# Shaping a Minibinder Against an Adhaeribacter Response Regulator

The target is a response regulator from Adhaeribacter, or possibly one domain of that protein.

Target sequence: MPMIPQVFIIDDDEMSCYLTRFMLKLQQAASDIVTYFDAEEALKAIETGLEQGNLPNLILLDLNMPHLDGWEFLDALAPLEEKLTNKLKIFILTSSVDPYDEERSRAYSLVSGFLPKPLSAETANLFKQQFGVNNNE

Its site combines helices and loops. One target helix presents a largely nonpolar face made of Met15, Tyr18, Leu19, Phe22, Met23 and Leu26. Nearby lie an acidic loop bearing Asp12 and Asp13 and a stretch running from Lys117 to Glu122.

The binder is a 73-residue minibinder with two helices, and at the outset it cannot be placed on the target with confidence.

Starting sequence: MSEEEQKEEFLEELVRLFPMLERKIAELEREIKALSKSGDPSDEAILKFLKERLALNFKIAPEMEKEYKKLAQ

In silico complex, binder last:
């Protein structure tokens, strides 16, 4: 089963990042996993990567972060939406217990799903199946 | 990088993650107990989300243990 070339994890919680990275590694789901504890740094990386043609295939985004939260991150991507469509997918992966958050997420075209933490092995394997790319072809 | 070095790094991550997962489970159990005790119907959605989170943590723990035993053998 081919691997996802690059995944960004955007989450300020060290435990969440370790567990998410672990589950992706357990399923051999991703070739390159980049963790951003600061959503603003992730945003800069996406802007640079868009210009260089080097974007992550999948972003796992937490909502509750200091400085720039997950919603502000998504709002910042809105001007780039047309350039990013069909090049990357975002799944919200969050501990939020606010029932409104899932409904709110549906307003963002770049968001493909809303998932509870922690990332399961089953979900990591589904990401591999959906976004994996065979680089030998 | 050697396959043996990757395996060793993965085992070290597992050892680090077990106590973190146990702490998270304990925190969720405490939170669920506190909200259930209040009996406030407005908390039903929050309780559902917390119970879902707890179930996911319980599902992951045996997956981690199984992988540890496989790699350690």
């Amino acid at each position: 089963m081919p691997m996802i070339p690059q995944v960004f994890i955007i989450d300020d919680d060290e435990m969440s990042c370790y567990l998410t990275r672990f589950m992706l590694k357990l399923q051999q789901a991703a070739s390159d996993i980049v963790t951003y504890f600061d959503a603003e740094e992730a945003l800069k990386a996406i802007e640079t990567g868009l210009e260089q043609g080097n974007l992550p295939n999948l972003i796992l985004l937490d909502l509750n972060m200091p400085h720039l939260d997950g919603w502000e991150f998504l709002d910042a991507l809105a001007p780039l939406e047309e350039k990013l469509t069909n090049k990357l997918k975002i799944f919200i992966l969050t501990s939020s217990v606010d029932p409104y958050d899932e409904e709110r997420s549906r307003a963002y075209s770049l968001v493909s799903g809303f998932l509870p933490k922690p990332l399961s092995a089953e979900t990591a394997n589904l990401f591999k199946q959906q976004f994996g790319v065979n680089n030998n072809e | 990088m050697s396959e043996e070095e990757q395996k060793e790094e993965f085992l070290e991550e597992l050892v680090r993650l077990f106590p973190m997962l146990e702490r998270k489970i304990a925190e969720l159990e405490r939170e669920i107990k506190a909200l259930s005790k209040s009996g406030d119907p407005s908390d039903e959605a929050i309780l559902k989300f917390l119970k879902e989170r707890l179930a996911l943590n319980f599902k992951i723990a045996p997956e981690m243990e199984k992988e540890y035993k496989k790699l350690a053998q």

All structures and binding changes described here are computed predictions, not measurements. Each round makes one replacement in the best design so far and is judged against that design.

## The nonpolar face and the acidic loop

Round 1 makes the replacement Phe10→Val in the binder's first helix. Without a reliable starting pose, the phenylalanine has no assignable contacts. Once valine is in place, the binder is predicted to bind the target more tightly, and the replacement is kept. A defined pose emerges, with Val10 resting against the target's Phe22 and Leu26. The bulky ring may have crowded a surface that accommodates a smaller side chain.

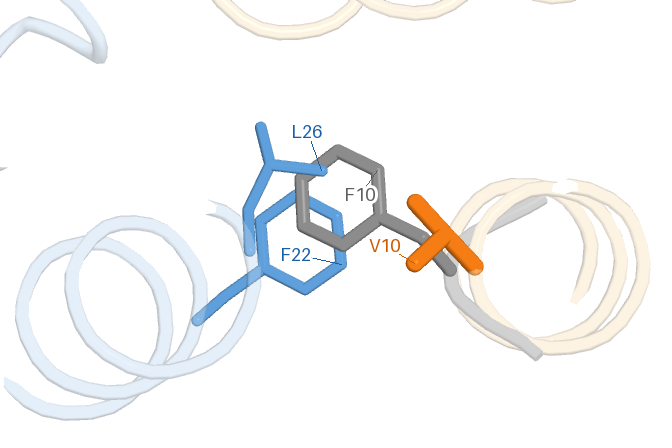
Phe10→Val beside target Phe22 and Leu26, with the old binder laid onto the new pose, the old side chain in gray, the new one in orange and target residues in blue. Each close-up shows one of several predicted models, with close polar atoms joined by dashes; the text counts only contacts that most of the models share.

Round 2 tests Arg53→Asn in the second helix, where the arginine forms salt bridges with the target's Asp12 and Asp13 and lies against the latter. The computed result is a large loss of binding, so Arg53 stays. The variant has no dependable pose, probably because short, neutral asparagine supplies neither the reach nor the positive charge that suits the acidic loop.

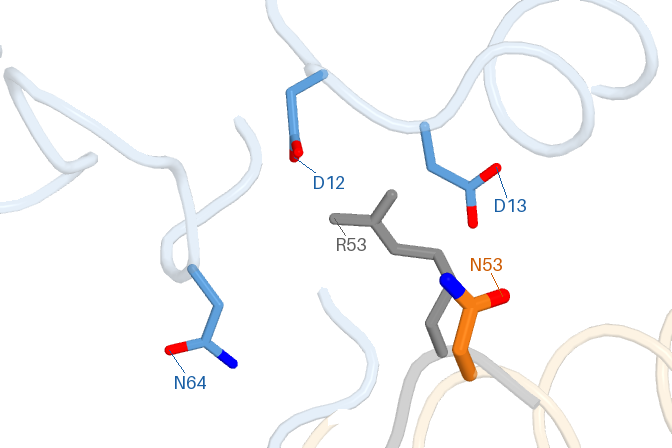
Arg53→Asn with target Asp12, Asp13 and Asn64.

Round 3 introduces Gln6→Glu at a first-helix position that only grazes the target's Gln28. Versus the best design so far, the variant is predicted to bind about equally well, and it is not kept. Glutamate also just brushes Gln28, which suggests that the position is too peripheral to matter much. Elsewhere, binder Lys66 gains a salt bridge to target Glu122, with no evident benefit.

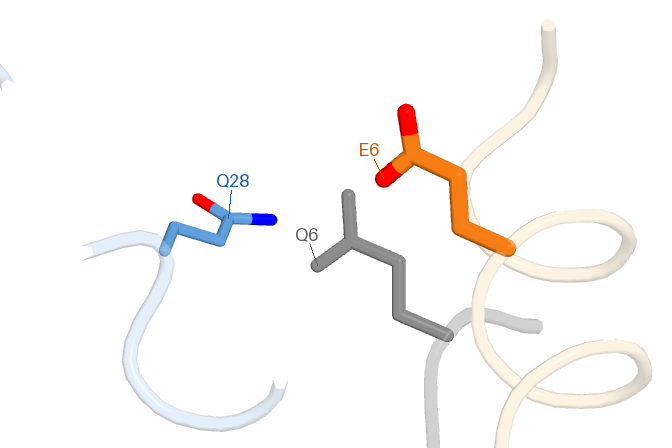
Gln6→Glu near target Gln28.

Round 4 applies Leu21→Gly to a first-helix leucine that leans on the target's Met15. With glycine in place, the binder is expected to bind far more loosely, and Leu21 is retained. No reliable pose remains. Glycine both removes the nonpolar side chain and makes a helix more flexible, and either effect could be responsible.

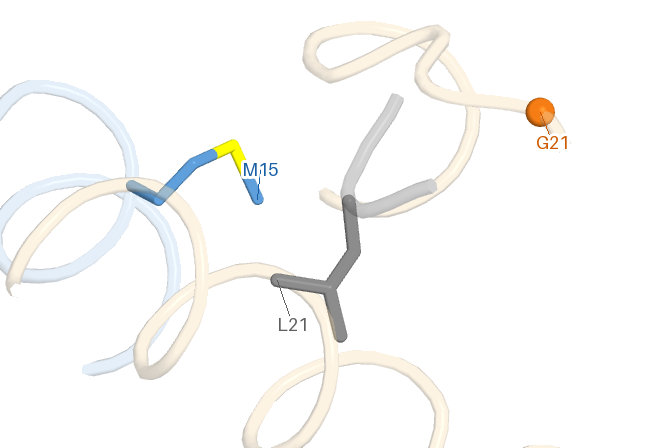
Leu21→Gly near target Met15, with the variant laid onto the earlier design's pose.

Round 5 examines Ile46→Glu in the second helix, where the isoleucine makes no lasting contact with the target. The result is a predicted gain in binding, and Glu46 is carried forward with Val10. The glutamate has no lasting target contact either. Binder Met20 leaves target Met15, and binder Lys66 pairs with target Glu122, but that same bridge brought no gain in round 3. The contacts therefore do not explain the improvement.

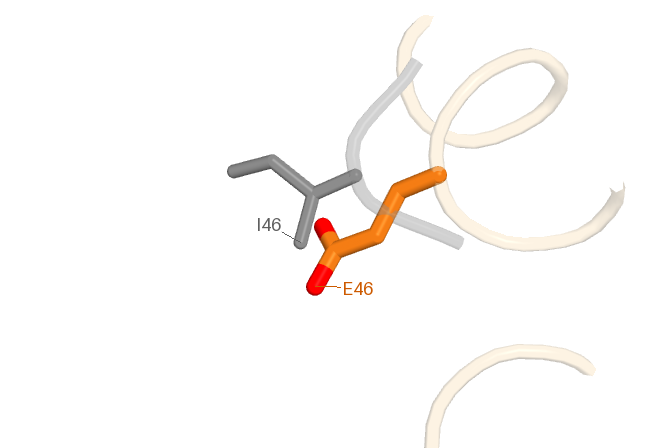
Ile46→Glu, with no target residue close enough to be drawn.

Round 6 returns to the leucine beside target Met15 with Leu21→Val. Compared with the best design so far, the variant binds about as well in the prediction, and leucine stays. Valine scarcely reaches Met15, but binder Met20 regains contact with it, and binder Phe49 meets target Asn64. A smaller nonpolar residue seems tolerable here, perhaps because its neighbor covers the surface it vacates.

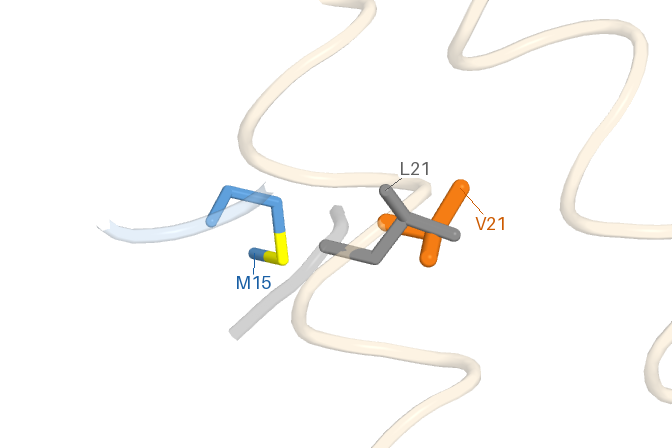
Leu21→Val beside target Met15.

Round 7 makes the replacement Arg53→Val, again at the arginine that pairs with target Asp12 and Asp13. Once it is made, the binder is predicted to hold the target far more loosely, and the variant is discarded. Its pose becomes uncertain. Valine and asparagine differ in polarity but fare alike, which points to what both lack: a long, positively charged side chain.

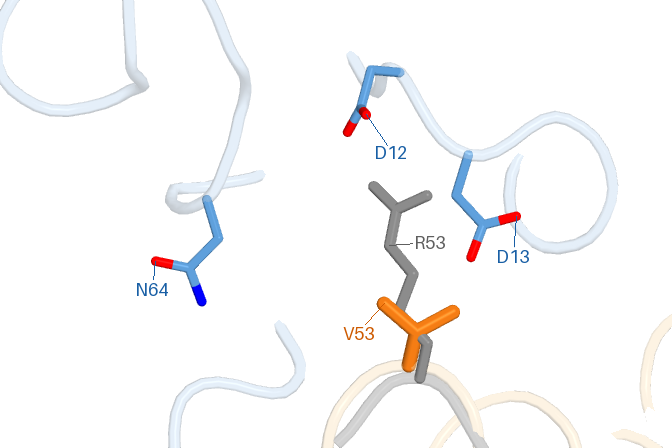
Arg53→Val with target Asp12, Asp13 and Asn64, the variant laid onto the earlier design's pose.

## The surface around target Pro118

Round 8 tests Leu56→Lys in the second helix, where the leucine sits against the target's Lys117 and Pro118. Modelled binding shows a large loss relative to the best design so far, so Leu56 remains. The variant cannot be placed reliably. Leucine suits the proline ring and the hydrocarbon stem of Lys117, whereas the replacement probably weakens that packing and brings positive charges together.

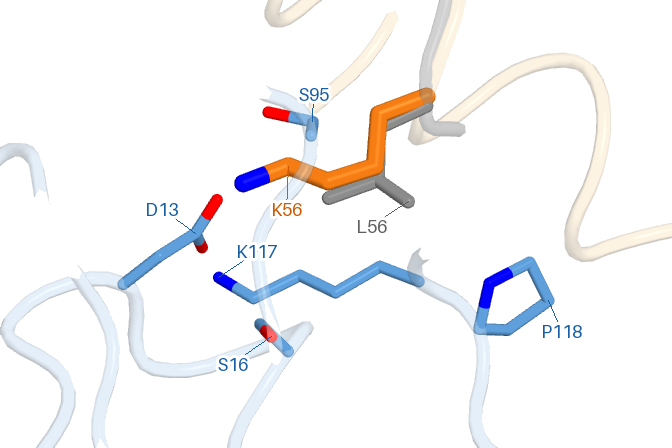
Leu56→Lys among target Asp13, Ser16, Ser95, Lys117 and Pro118.

Round 9 moves one helical turn along to Ile60→Met. The isoleucine touches the target's Leu19 and Pro118. Versus the best design so far, the variant is predicted to bind far better, and Met60 joins Val10 and Glu46. Methionine keeps the contact with Leu19, gives up Pro118 and extends to target Met15 and Ser16. Its longer, unbranched chain likely fits along the target helix in a way that isoleucine, branched close to the backbone, cannot.

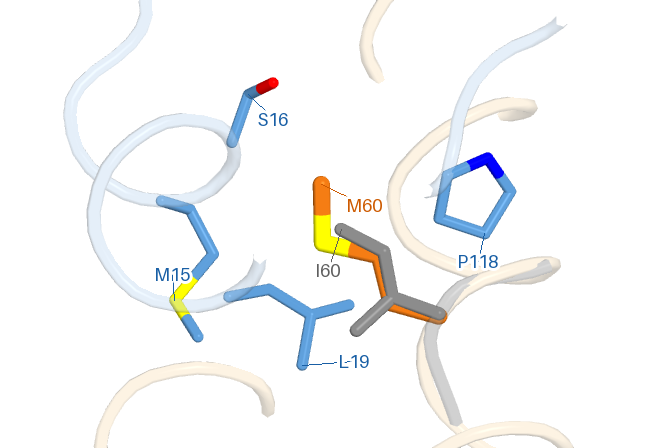
Ile60→Met with target Met15, Ser16, Leu19 and Pro118.

## The charged borders of the nonpolar face

Round 10 introduces Glu13→Leu in the first helix. The glutamate lies against target Phe22 and forms a salt bridge with target Lys25. With leucine installed, the binder is expected to bind much more loosely, and Glu13 stays.

The pose shifts, and leucine touches the target's Tyr18, Arg21, Phe22 and Lys25. Binder Glu9 and Val10 now meet Lys25, with Glu9 taking over the salt bridge. Meanwhile binder Leu17 loses target Met15, and binder Arg53 loses both its bridge to target Asp12 and its packing against Asp13. The new local contacts appear to come at the expense of the binder's alignment across the site.

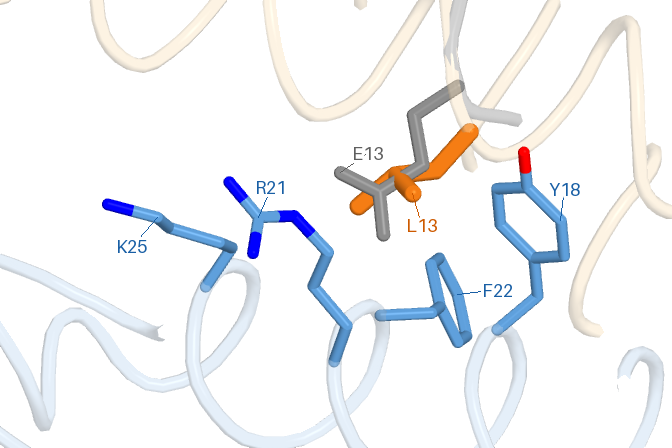
Glu13→Leu with target Tyr18, Arg21, Phe22 and Lys25, the old binder laid onto the new pose.

Round 11 examines Arg53→His. In the best design so far, the arginine bridges to target Asp12 and rests on Asp13. The computed outcome is a large loss of binding, and arginine is retained. Histidine still touches Asp13 but makes no salt bridge, while at target Met15 the binder's Met20 and Lys24 gain contact and Leu17 loses it. Since histidine is shorter and mostly uncharged at neutral pH, the likely lesson is that touching this loop cannot substitute for pairing with its charge.

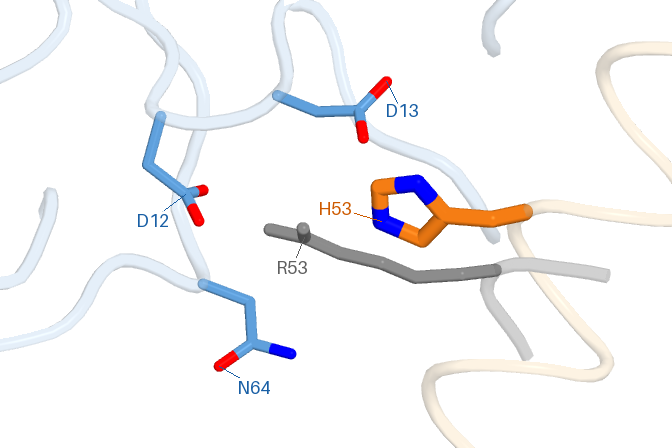
Arg53→His with target Asp12, Asp13 and Asn64.

Round 12 tries Val10→Asp, at a valine that by now contacts only target Phe22. Against the best design so far, the variant is predicted to bind better, and Asp10 is carried forward with Glu46 and Met60. Aspartate lies against target Leu26 instead. Small size may matter more here than nonpolar character, which would also fit round 1. The nearby target Lys25 could favor a negative charge, but no salt bridge appears, so the advantage over valine is not fully explained.

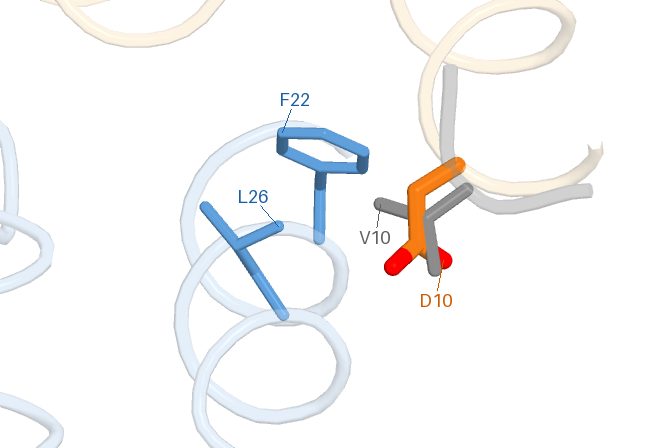
Val10→Asp beside target Phe22 and Leu26.

## The surface between target Met15 and Glu122

Round 13 applies Met60→Phe to the methionine that spans target Met15, Ser16 and Leu19. With the ring in place, the binder is predicted to bind much as before, so Met60 stays. Phenylalanine keeps those contacts and adds target Pro118. Binder Lys24 and Glu63 gain contact with target Met15 and Ser120, respectively, and binder Asn57 hydrogen-bonds to target Asp13. In exchange, binder Lys59 and Glu67 lose target Pro118 and Ala121. Either nonpolar side chain seems adequate, perhaps because both reach Met15 and Ser16.

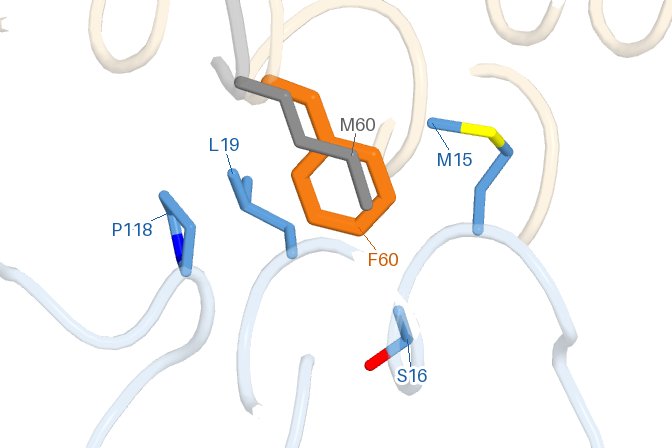
Met60→Phe with target Met15, Ser16, Leu19 and Pro118.

Round 14 tests Glu63→Leu in the second helix. The glutamate touches target Pro118 and sits near the like charge of target Glu122. The modelled result is near parity with the best design so far, and the replacement is not kept. Leucine contacts the target's Met23, Pro118 and Ser120, while binder Glu67 loses target Ala121. Any repulsion relieved may be too mild to matter, or its relief may be offset by the rearrangement.

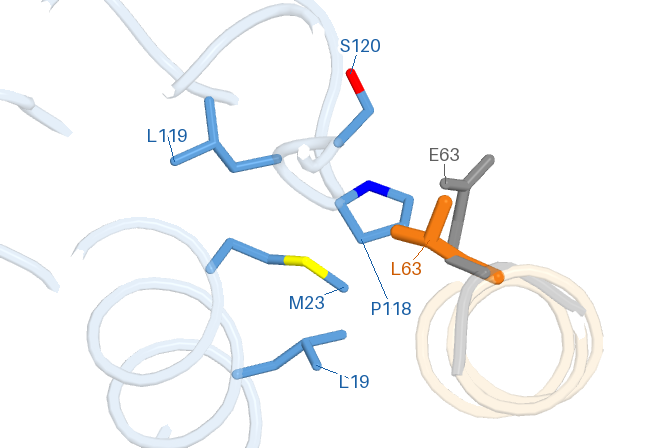
Glu63→Leu among target Leu19, Met23, Pro118, Leu119 and Ser120.

Round 15 makes the replacement Glu67→Asp one turn farther along. This glutamate lies against target Met23, Leu26 and Ala121, also close to Glu122. Once it is shortened, the binder is expected to bind far more loosely, and Glu67 is retained. No dependable pose is found. Because the charge is unchanged, the probable cause is the missing methylene group, which reduces reach and packing surface, or aspartate's poorer fit in a helix.

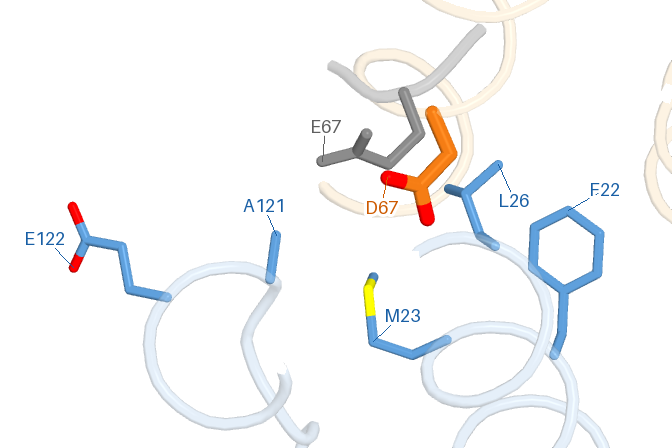
Glu67→Asp with target Phe22, Met23, Leu26, Ala121 and Glu122.

Round 16 introduces Lys70→Tyr near the end of the second helix, where the lysine forms a salt bridge with target Glu122. Versus the best design so far, predicted binding is about equal, and lysine stays. Tyrosine finds no stable partner on the target, and binder Glu67 again loses target Ala121. The bridge appears dispensable, possibly because it is exposed to water and binder Lys66 can pair with the same glutamate.

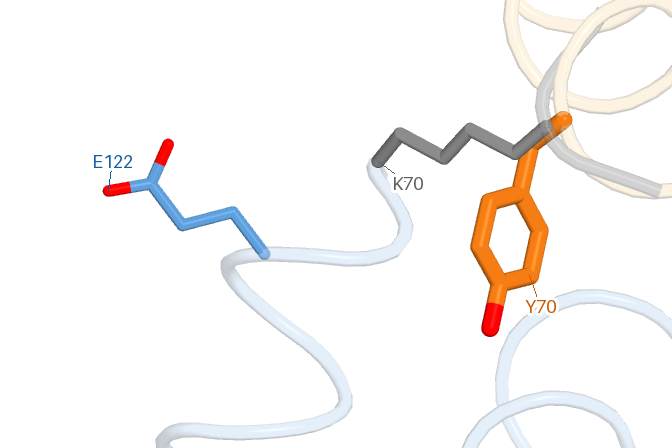
Lys70→Tyr near target Glu122.

Round 17 examines Leu21→Lys, at the first-helix leucine that rests on target Met15. The computed result is a large loss of binding, and Leu21 remains. The variant has no reliable pose. Taken with the glycine and valine variants, this suggests that Met15 needs a nonpolar partner, a role that lysine fills poorly because of its charged tip.

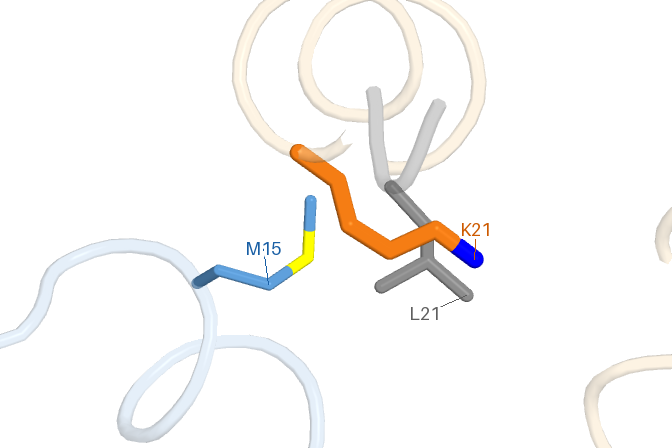
Leu21→Lys beside target Met15.

## The interface as a whole

The best design overall is the one from round 12. It differs from the start by Phe10→Asp, Ile46→Glu and Ile60→Met, has a confidently modelled interface, and is predicted to bind far better than the starting design.

Final sequence: MSEEEQKEEDLEELVRLFPMLERKIAELEREIKALSKSGDPSDEAELKFLKERLALNFKMAPEMEKEYKKLAQ

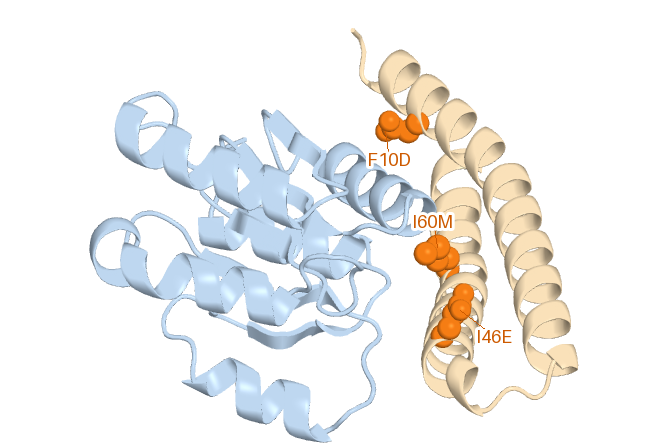
The whole final complex, with the target in pale blue, the binder in pale orange and the side chains that differ from the start as orange spheres.

The predictions favor a binder that covers the target's nonpolar face and matches the charges on either side. In the center, binder position 60 does best with a long nonpolar side chain, methionine or phenylalanine, that reaches target Met15, Ser16 and Leu19. Position 21 suits leucine or valine beside target Met15, and position 56 suits leucine against target Lys117 and Pro118. The binder's Leu14, Leu17, Met20, Met64 and Leu71 also cover the nonpolar face, although their contributions are untested.

At the borders, the predictions favor binder Arg53 opposite the acidic loop, Glu13 opposite target Lys25, and the full length of Glu67 against target Met23 and Leu26. Binder position 10 prefers a small residue, with aspartate the best of those tried, and position 46 prefers glutamate to isoleucine for reasons that remain unclear. Positions 6, 63 and 70 tolerate the replacements tested. The changes to avoid are lysine at 21 or 56, glycine at 21, shorter side chains at 53 or 67, phenylalanine at 10, and trading the salt bridge at 13 for extra nonpolar contact.